A tryptophan is the landmark of this binding site. It sits on a helix among leucines and a lysine, with acidic residues nearby, so a binder here has to satisfy greasy and charged neighbours at once. The target is a Sel1 repeat protein from Chromatiaceae, and the binder is a nanobody, which reaches it with three loops, CDR1, CDR2 and CDR3. Structures and outcomes alike are computed here; nothing has been tested at the bench.

Target sequence: MPTIHFKTAMAITGFSRATLWRRIKDHPGTSETLGKPKGLRHTRIDLDSALAWAGLMLEDEDRALIPAADAGDAAAQLELGLLFLALTQPECAAHWLHLAAAQEDADAMQWLGKLSARGEGVEQDETKAIEWIKKAAEHGHVIARRQVAELGL

Starting nanobody: EVQLLESGGGLVQPGGSLRLSCAASGRTSRINLMGWFRQAPGKGREFVATIEPIYGDPYYGDSVKGRFTISRDNSKNTAYLQMNSLRAEDTAVYYCAAGRRGPAYVEREEGYDYWGQGTQVTVSS

The two are predicted to dock like this:
């Protein structure tokens, strides 16, 4: 029953835009388009179909994160990002952490610092990692504040 | 649900060592922090140490830094707290705790969703 934006389907499956369009074409009735013109912003995909195509077996509580994150809930975006880290899918995780960080979630900023320092799901970049840590500290992150203080940043 | 099974603890002389264990079972894929709090008689719970499971980064309370070491065996979903140079002030019930939240809540009880039954550590001459 739940549908998600096309972009969210890409971010949970790791599929390219072309791959998702091919799956929709091959499985009629798994998507709907609202409004005009047609395109990525207006196409929604059946959540269960997207999960099945990706081979993702999620318990109900984890599955419920996806519609909430799709709707812009920052806490759900953080939790979904951490779920993908636990599933060893850091590229998907980085996407959701960036969305949560854009909504000023300090935990997401701290995690992006870790990912940037390690090159997990994003290119390794210590300058970017430090920028994320500073931003998290500015938003009240306890550990990031200690890191900034200890490093003289 | 997540269940936390604690072991270790007991009576030890000042300067001695103990090792606590906490094994998690159930829906462990959503655990982002796993660690210990402690509670001395008549006091509130005090943060001791926690470890995040993905990269293994440890976090310590100031009163135990340098004396306690937290580690994790990911294959067993088990955390360990090695307690060295124990002092009478370390006497408390030690509670294993696990949480879904990130490091912003590392020292706060509100960041931990699951709790063990507690194990007694007594440091006495």
């Amino acid at each position: 029953m739940p549908t998600i934006h096309f972009k969210t389907a890409m971010a949970i499956t790791g599929f390219s835009r072309a791959t998702l369009w091919r799956r929709i074409k091959d499985h009629p009735g798994t998507s709907e388009t609202l409004g005009k013109p047609k395109g990525l912003r207006h196409t929604r995909i059946d959540l269960d179909s997207a999960l099945a195509w990706a081979g993702l077996m999620l318990e109900d509580e984890d599955r419920a994160l996806i519609p909430a994150a799709d709707a812009g809930d920052a806490a759900a975006q953080l939790e979904l990002g951490l779920l993908f880290l636990a599933l060893t899918q850091p590229e998907c995780a980085a996407h959701w952490l960036h969305l949560a960080a854009a909504q000023e979630d300090a935990d997401a900023m701290q995690w992006l610092g870790k990912l940037s320092a390690r090159g997990e799901g994003v290119e390794q970049d210590e300058t970017k990692a430090i920028e994320w840590i500073k931003k998290a500290a500015e938003h009240g992150h306890v550990i990031a504040r200690r890191q900034v203080a200890e490093l003289g940043l | 649900e997540v269940q936390l099974l604690e072991s270790g603890g007991g009576l030890v002389q000042p300067g001695g060592s103990l090792r606590l264990s906490c094994a998690a079972s159930g829906r462990t894929s959503r655990i982002n922090l796993m660690g210990w709090f402690r509670q001395a008689p008549g006091k509130g719970r005090e943060f001791v140490a926690t470890i995040e499971p993905i990269y293994g980064d440890p976090y310590y309370g100031d009163s135990v830094k340098g004396r306690f070491t937290i580690s994790r065996d990911n294959s067993k979903n088990t955390a360990y707290l090695q307690m060295n140079s124990l002092r009478a002030e370390d006497t408390a019930v030690y509670y294993c705790a696990a949480g879904r939240r990130g490091p912003a809540y590392v020292e706060r009880e509100e960041g931990y969703d699951y709790w063990g039954q507690g194990t007694q550590v007594t440091v006495s001459s």

Residues are numbered sequentially along each chain. The tryptophan is the target's Trp111, and the lysine is Lys114. Each candidate below is compared with the parent, meaning the best design so far.

Problem: What happens when CDR1 and CDR2 both change, with R30L and I54F?

Solution: The candidate is predicted to bind far worse, so the parent stays. In the parent, the binder's Arg30 lies against Asp62 and forms salt bridges with Asp62 and Glu79, while Ile54 rests on Leu85 and Trp111. The model gives no dependable pose for the candidate. Leucine cannot replace arginine's charge, which probably hurts, but the two mutations are not separated.

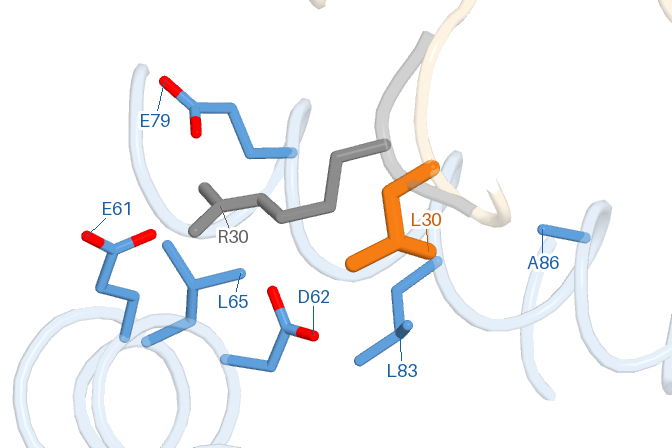
R30L, old side chain gray and new one orange, with target residues Glu61, Asp62, Leu65, Glu79, Leu83 and Ala86 in blue. The close-ups each come from a single predicted structure, whose polar contacts are dashed; some don't hold up in repeat predictions, and the text doesn't count them.

Problem: In CDR3, can a methionine stand in for an arginine, as R100M?

Solution: It is predicted to bind worse, and the parent is kept. Arg100 forms a salt bridge with the target's Glu79. Methionine is similarly long but uncharged, so losing that attraction is the likely cause. The candidate's own contacts can't be read with confidence.

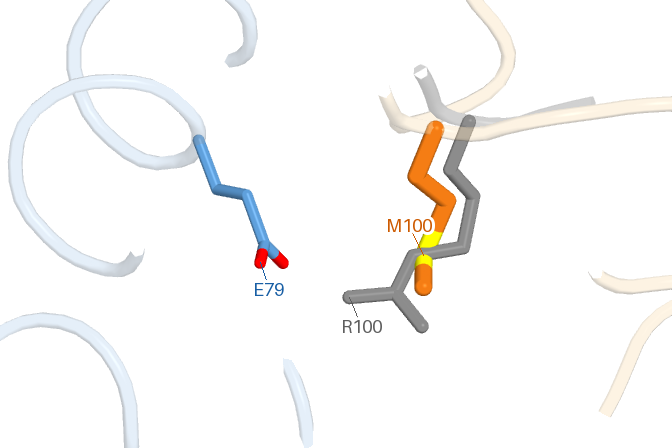
R100M beside the target's Glu79.

Problem: How does the interface take two charge-removing mutations, E52Q in CDR2 and R100Y in CDR3?

Solution: Badly: this candidate is predicted to bind far worse and is dropped. The parent's Glu52 pairs with Lys114, and its Arg100 with Glu79. Neither glutamine nor tyrosine carries the charge needed for those salt bridges, a plausible reason for the drop, though the shares of the two mutations are unknown. No trustworthy pose emerges.

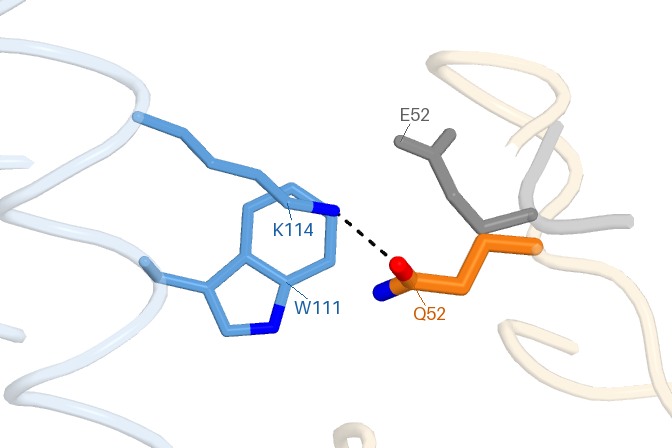
E52Q near the target's Trp111 and Lys114.

Problem: What if R27E reverses a charge in CDR1 while I54M swaps one greasy side chain for another in CDR2?

Solution: The pair is predicted to bind far worse, leaving the parent in place. Arg27 sits against Glu59 and forms salt bridges with Glu59 and Glu61; a glutamate there would presumably be repelled by both. Ile54 covers Leu85 and Trp111, and whether methionine does the same is unclear, because the predicted complex is too uncertain to interpret.

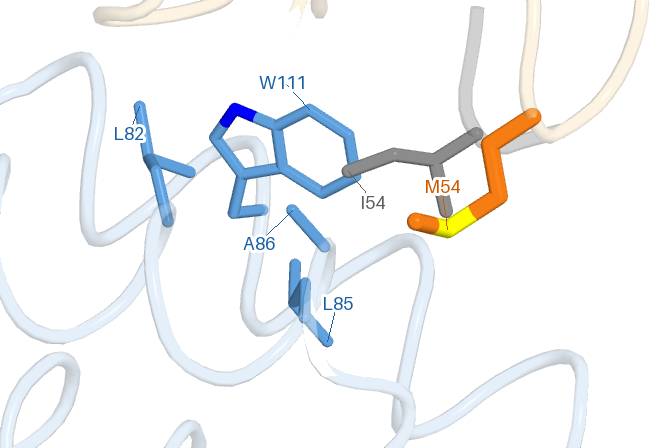
I54M near the target's Leu82, Leu85, Ala86 and Trp111.

Problem: CDR3 has a proline at position 103. What does P103L do?

Solution: This candidate is predicted to bind far better and becomes the new parent. Pro103 touches Trp111 and His141. Leu103 stays on Trp111, trades His141 for the Lys114 side chain, and adds a hydrogen bond from its backbone to Asp107. Leucine's flexible, greasy side chain probably suits this spot better than proline's rigid ring.

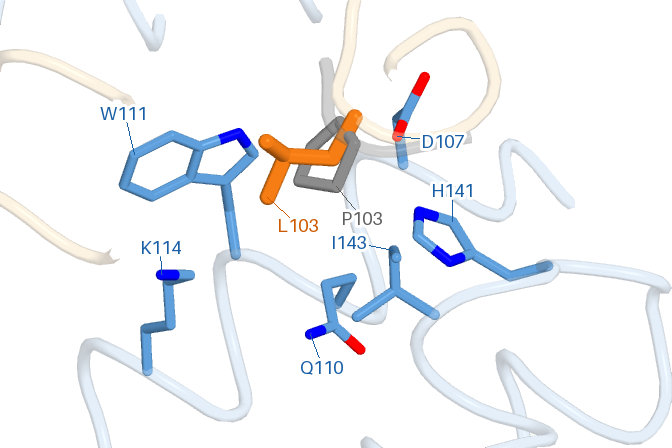
P103L among the target's Asp107, Gln110, Trp111, Lys114, His141 and Ile143.

Problem: Can a small acidic residue replace an aromatic one in CDR2, as Y55D?

Solution: No, according to the model: it is predicted to bind far worse, and the parent holds. Tyr55 spreads across Trp111, Lys114, Leu115, Arg118 and Glu120, and also hydrogen-bonds to Glu120. Aspartate is likely too short to cover that much surface, and it shares Glu120's negative charge. Its actual placement is not resolved.

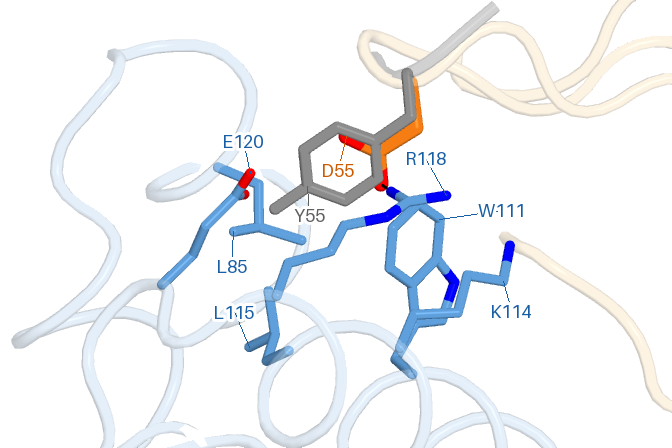
Y55D near the target's Leu85, Trp111, Lys114, Leu115, Arg118 and Glu120.

Problem: Does an uncharged, greasy replacement at the same position do better, when Y55V arrives together with R27G?

Solution: This candidate too is predicted to bind far worse, and it is set aside. Valine is greasy but much smaller than tyrosine, so it probably leaves part of that broad patch uncovered. Glycine, meanwhile, has no side chain to keep Arg27's salt bridge with Glu61. The result belongs to the pair, and the pose is again unreliable.

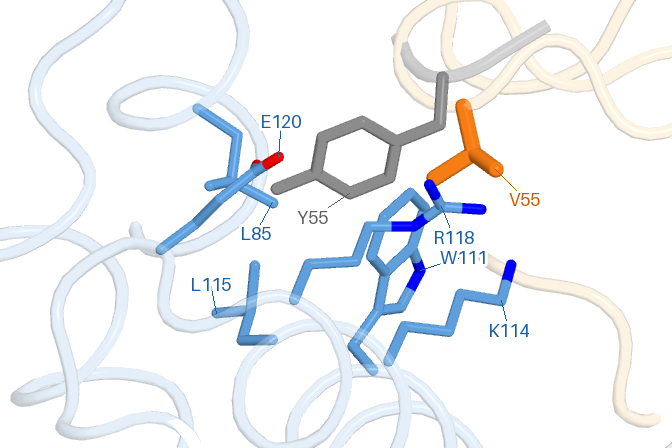
Y55V near the target's Leu85, Trp111, Lys114, Leu115, Arg118 and Glu120.

Problem: What do D57L in CDR2 and L103V in CDR3 do together?

Solution: They are predicted to bind far worse, so neither is carried forward. Asp57 forms salt bridges with Lys114 and Arg118, which an uncharged leucine cannot do. Leu103 covers Trp111 and Lys114, and valine is a shorter version of it. The lost charge is a reasonable suspect, but the mutations were not tried apart, and the model settles on no clear pose.

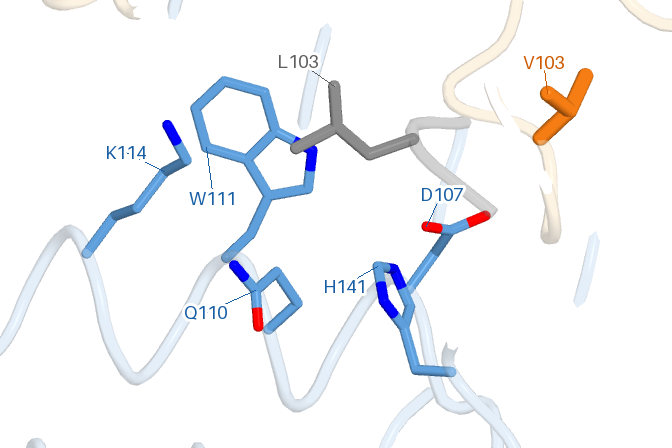
L103V, laid onto the earlier design's pose, near the target's Asp107, Gln110, Trp111, Lys114 and His141.

Problem: Next come N32I in CDR1 and P53T in CDR2. Does the interface notice?

Solution: It does: the candidate is predicted to bind better and becomes the parent. Asn32 only grazes Leu82, whereas Ile32 rests on Trp111. Position 53 has no lasting contact with the target before or after. Nearby, Ile54 also picks up Ala86. A greasy side chain plausibly fits this surface better than a polar one, though P53T's share can't be ruled out.

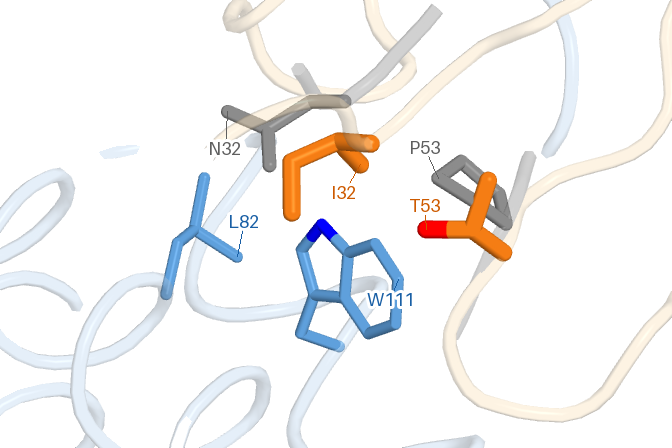
N32I and P53T, with the target's Leu82 and Trp111.

Problem: What if the acidic residue at position 52 becomes basic, as E52R?

Solution: It is predicted to bind far worse, and the parent remains. Glu52 touches Trp111 and pairs with Lys114. Arg52 keeps the tryptophan and gains a hydrogen bond to Gln110, but it now carries the same positive charge as Lys114, the probable problem. Elsewhere Arg101 gains a salt bridge with Glu79, while Ile32 leaves Trp111, Asp57 loses Arg118 and Tyr59 loses its hydrogen bond to Lys114.

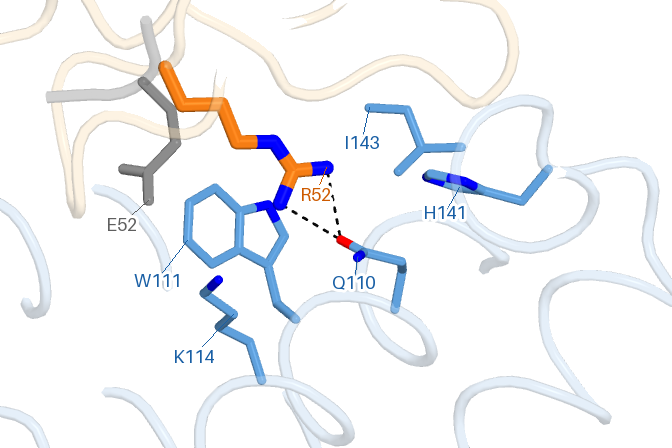
E52R near the target's Gln110, Trp111, Lys114, His141 and Ile143.

Problem: How do S29L in CDR1 and A104S in CDR3 fare as a pair?

Solution: They are predicted to bind better, and both go into the new parent. Ser29 hardly meets Ala86; Leu29 settles against Leu83, Ala86 and Leu87. Ser104 keeps the backbone hydrogen bonds that Ala104 makes to Asp107 and His141, and its side chain adds another to Asp107. Ile32 loses Trp111. More greasy contact and an extra polar one probably both help, in unknown proportion.

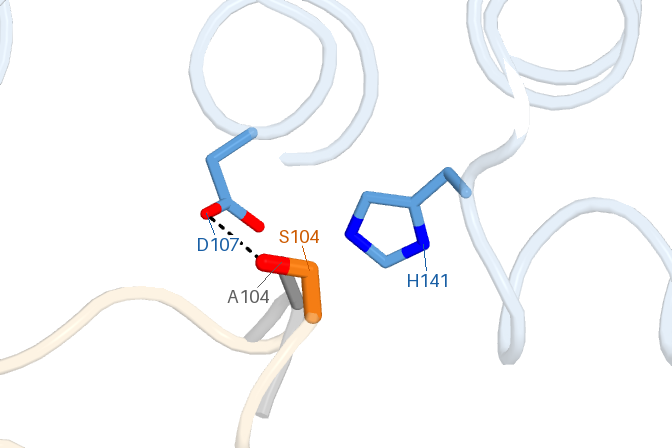
A104S beside the target's Asp107 and His141.

Problem: Can CDR3 take a bulkier residue next to a smaller one, L103F with S104G?

Solution: The candidate is predicted to bind worse, so the parent stays. Phe103 keeps the backbone bond to Asp107 and the contacts with Trp111 and Lys114, and even adds His141. Gly104 keeps only its backbone bond to Asp107, losing the one to His141 and the side-chain bond. Those lost polar contacts may explain the drop, but the pair leaves phenylalanine's own effect open.

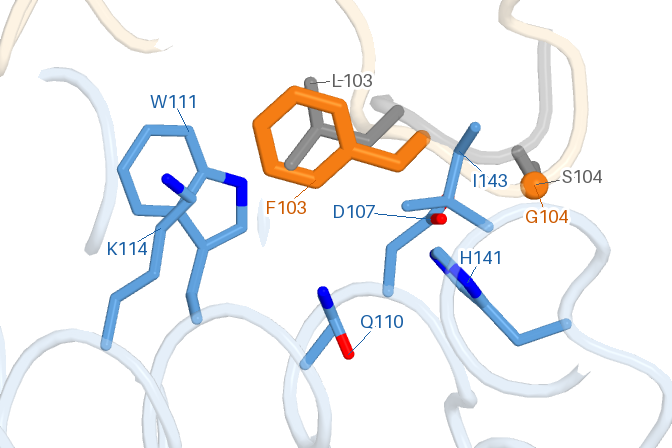
L103F and S104G among the target's Asp107, Gln110, Trp111, Lys114, His141 and Ile143.

Problem: What follows from Y55E and Y59A, two CDR2 tyrosines replaced at once?

Solution: This one is predicted to bind far worse and goes no further. Glu55 keeps Lys114 and gains a salt bridge with Arg118, but gives up Trp111 and Leu115 and sits close to the like-charged Glu120. Ala59 still touches Ile143 without Tyr59's hydrogen bond to Lys114. The new salt bridge apparently doesn't repay the lost aromatic coverage, though both mutations may contribute.

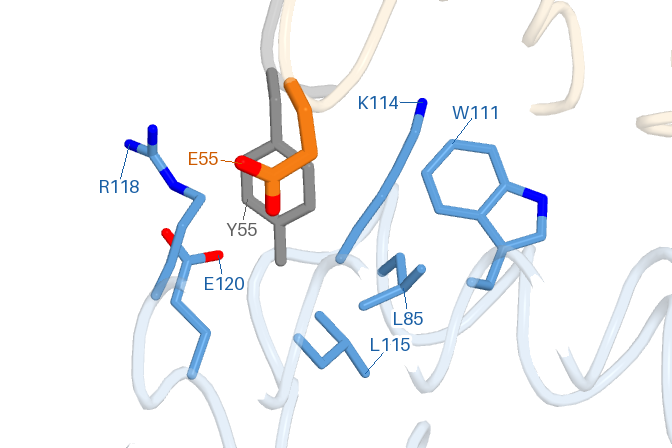
Y55E near the target's Leu85, Trp111, Lys114, Leu115, Arg118 and Glu120.

Problem: Does trimming a leucine in CDR1, as L33A, matter?

Solution: Hardly: it is predicted to bind about as well as the parent, which is retained. Neither side chain has a steady contact with the target, which fits the flat result. Small shifts appear elsewhere, with Tyr60 gaining a backbone hydrogen bond to Arg146 and Leu103 losing Lys114.

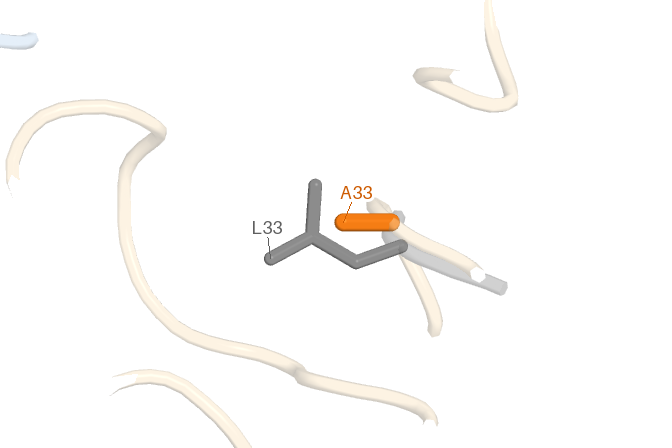
L33A, with no target residue close enough to be drawn.

Problem: What do R27G and D57Y do when two charged residues go together?

Solution: The candidate is predicted to bind worse and is not kept. Arg27's contact with Glu59 nearly vanishes with glycine. Tyr57 only skims Lys114 and Arg118, where Asp57 has salt bridges to both; losing that charge is a likely cost. Glu52 also loses its salt bridge with Lys114, while Tyr55 gains a hydrogen bond to Glu120. The blame can't be divided.

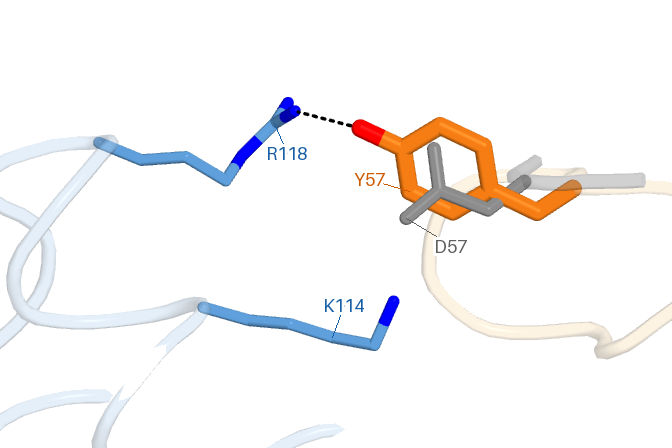
D57Y near the target's Lys114 and Arg118.

Problem: And if CDR2 takes Y55K and D57F together?

Solution: It is predicted to bind far worse, and the parent stands. Lys55 forms a salt bridge with Glu120 but no longer covers Trp111, Lys114, Leu115 or Arg118. Phe57 barely meets Lys114 and cannot form Asp57's salt bridges. Losing aromatic cover and negative charge together probably outweighs the one new charge pair, and the separate effects remain unknown.

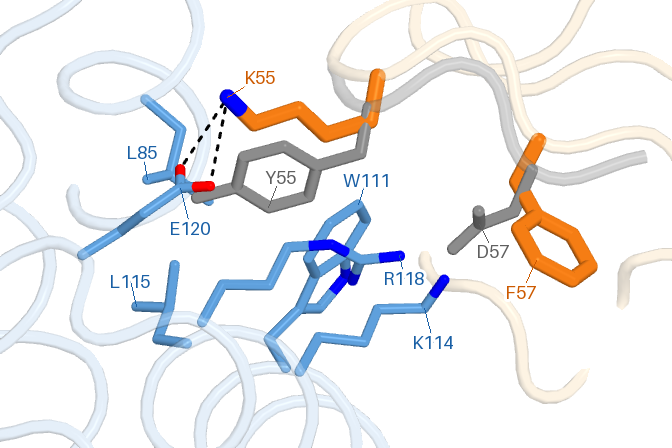
Y55K and D57F near the target's Leu85, Trp111, Lys114, Leu115, Arg118 and Glu120.

The best design therefore carries S29L, N32I, P53T, P103L and A104S, and is predicted to bind far better than the starting nanobody.

Final nanobody: EVQLLESGGGLVQPGGSLRLSCAASGRTLRIILMGWFRQAPGKGREFVATIETIYGDPYYGDSVKGRFTISRDNSKNTAYLQMNSLRAEDTAVYYCAAGRRGLSYVEREEGYDYWGQGTQVTVSS

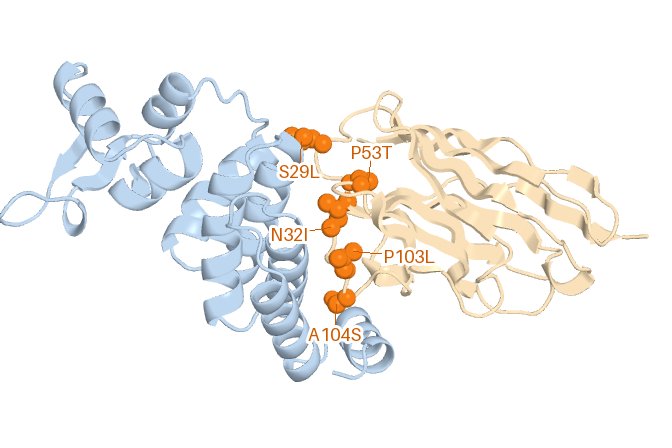
The whole final complex, target pale blue and binder pale orange, with the side chains that differ from the start as orange spheres.

What does this target want from a binder? The predictions favor a broad aromatic residue at position 55, lying across Trp111, Lys114, Leu115, Arg118 and Glu120. Aspartate alone fails there, and valine, glutamate and lysine fail in company. They also favor negative charge facing Lys114 and Arg118: keep Glu52, where arginine alone does badly, and Asp57, whose uncharged replacements were tried only in pairs.

On the target's acidic side, keep positive charge. Arg100 has the clearest support; Arg27 and Arg30 look useful, but their mutations always came with others. At position 103 leucine clearly beats proline, while valine and phenylalanine were tested only in losing pairs. Greasy residues at 29 and 32 and a serine at 104 appear in improved pairs, so their individual value is likely but unproven. Ile54 is best left alone for now, with the same caution. Position 33 tolerates trimming and offers little to gain.

Above all, avoid shrinking Tyr55, placing positive charge at position 52 beside Lys114, or trading Arg100's charge for mere length.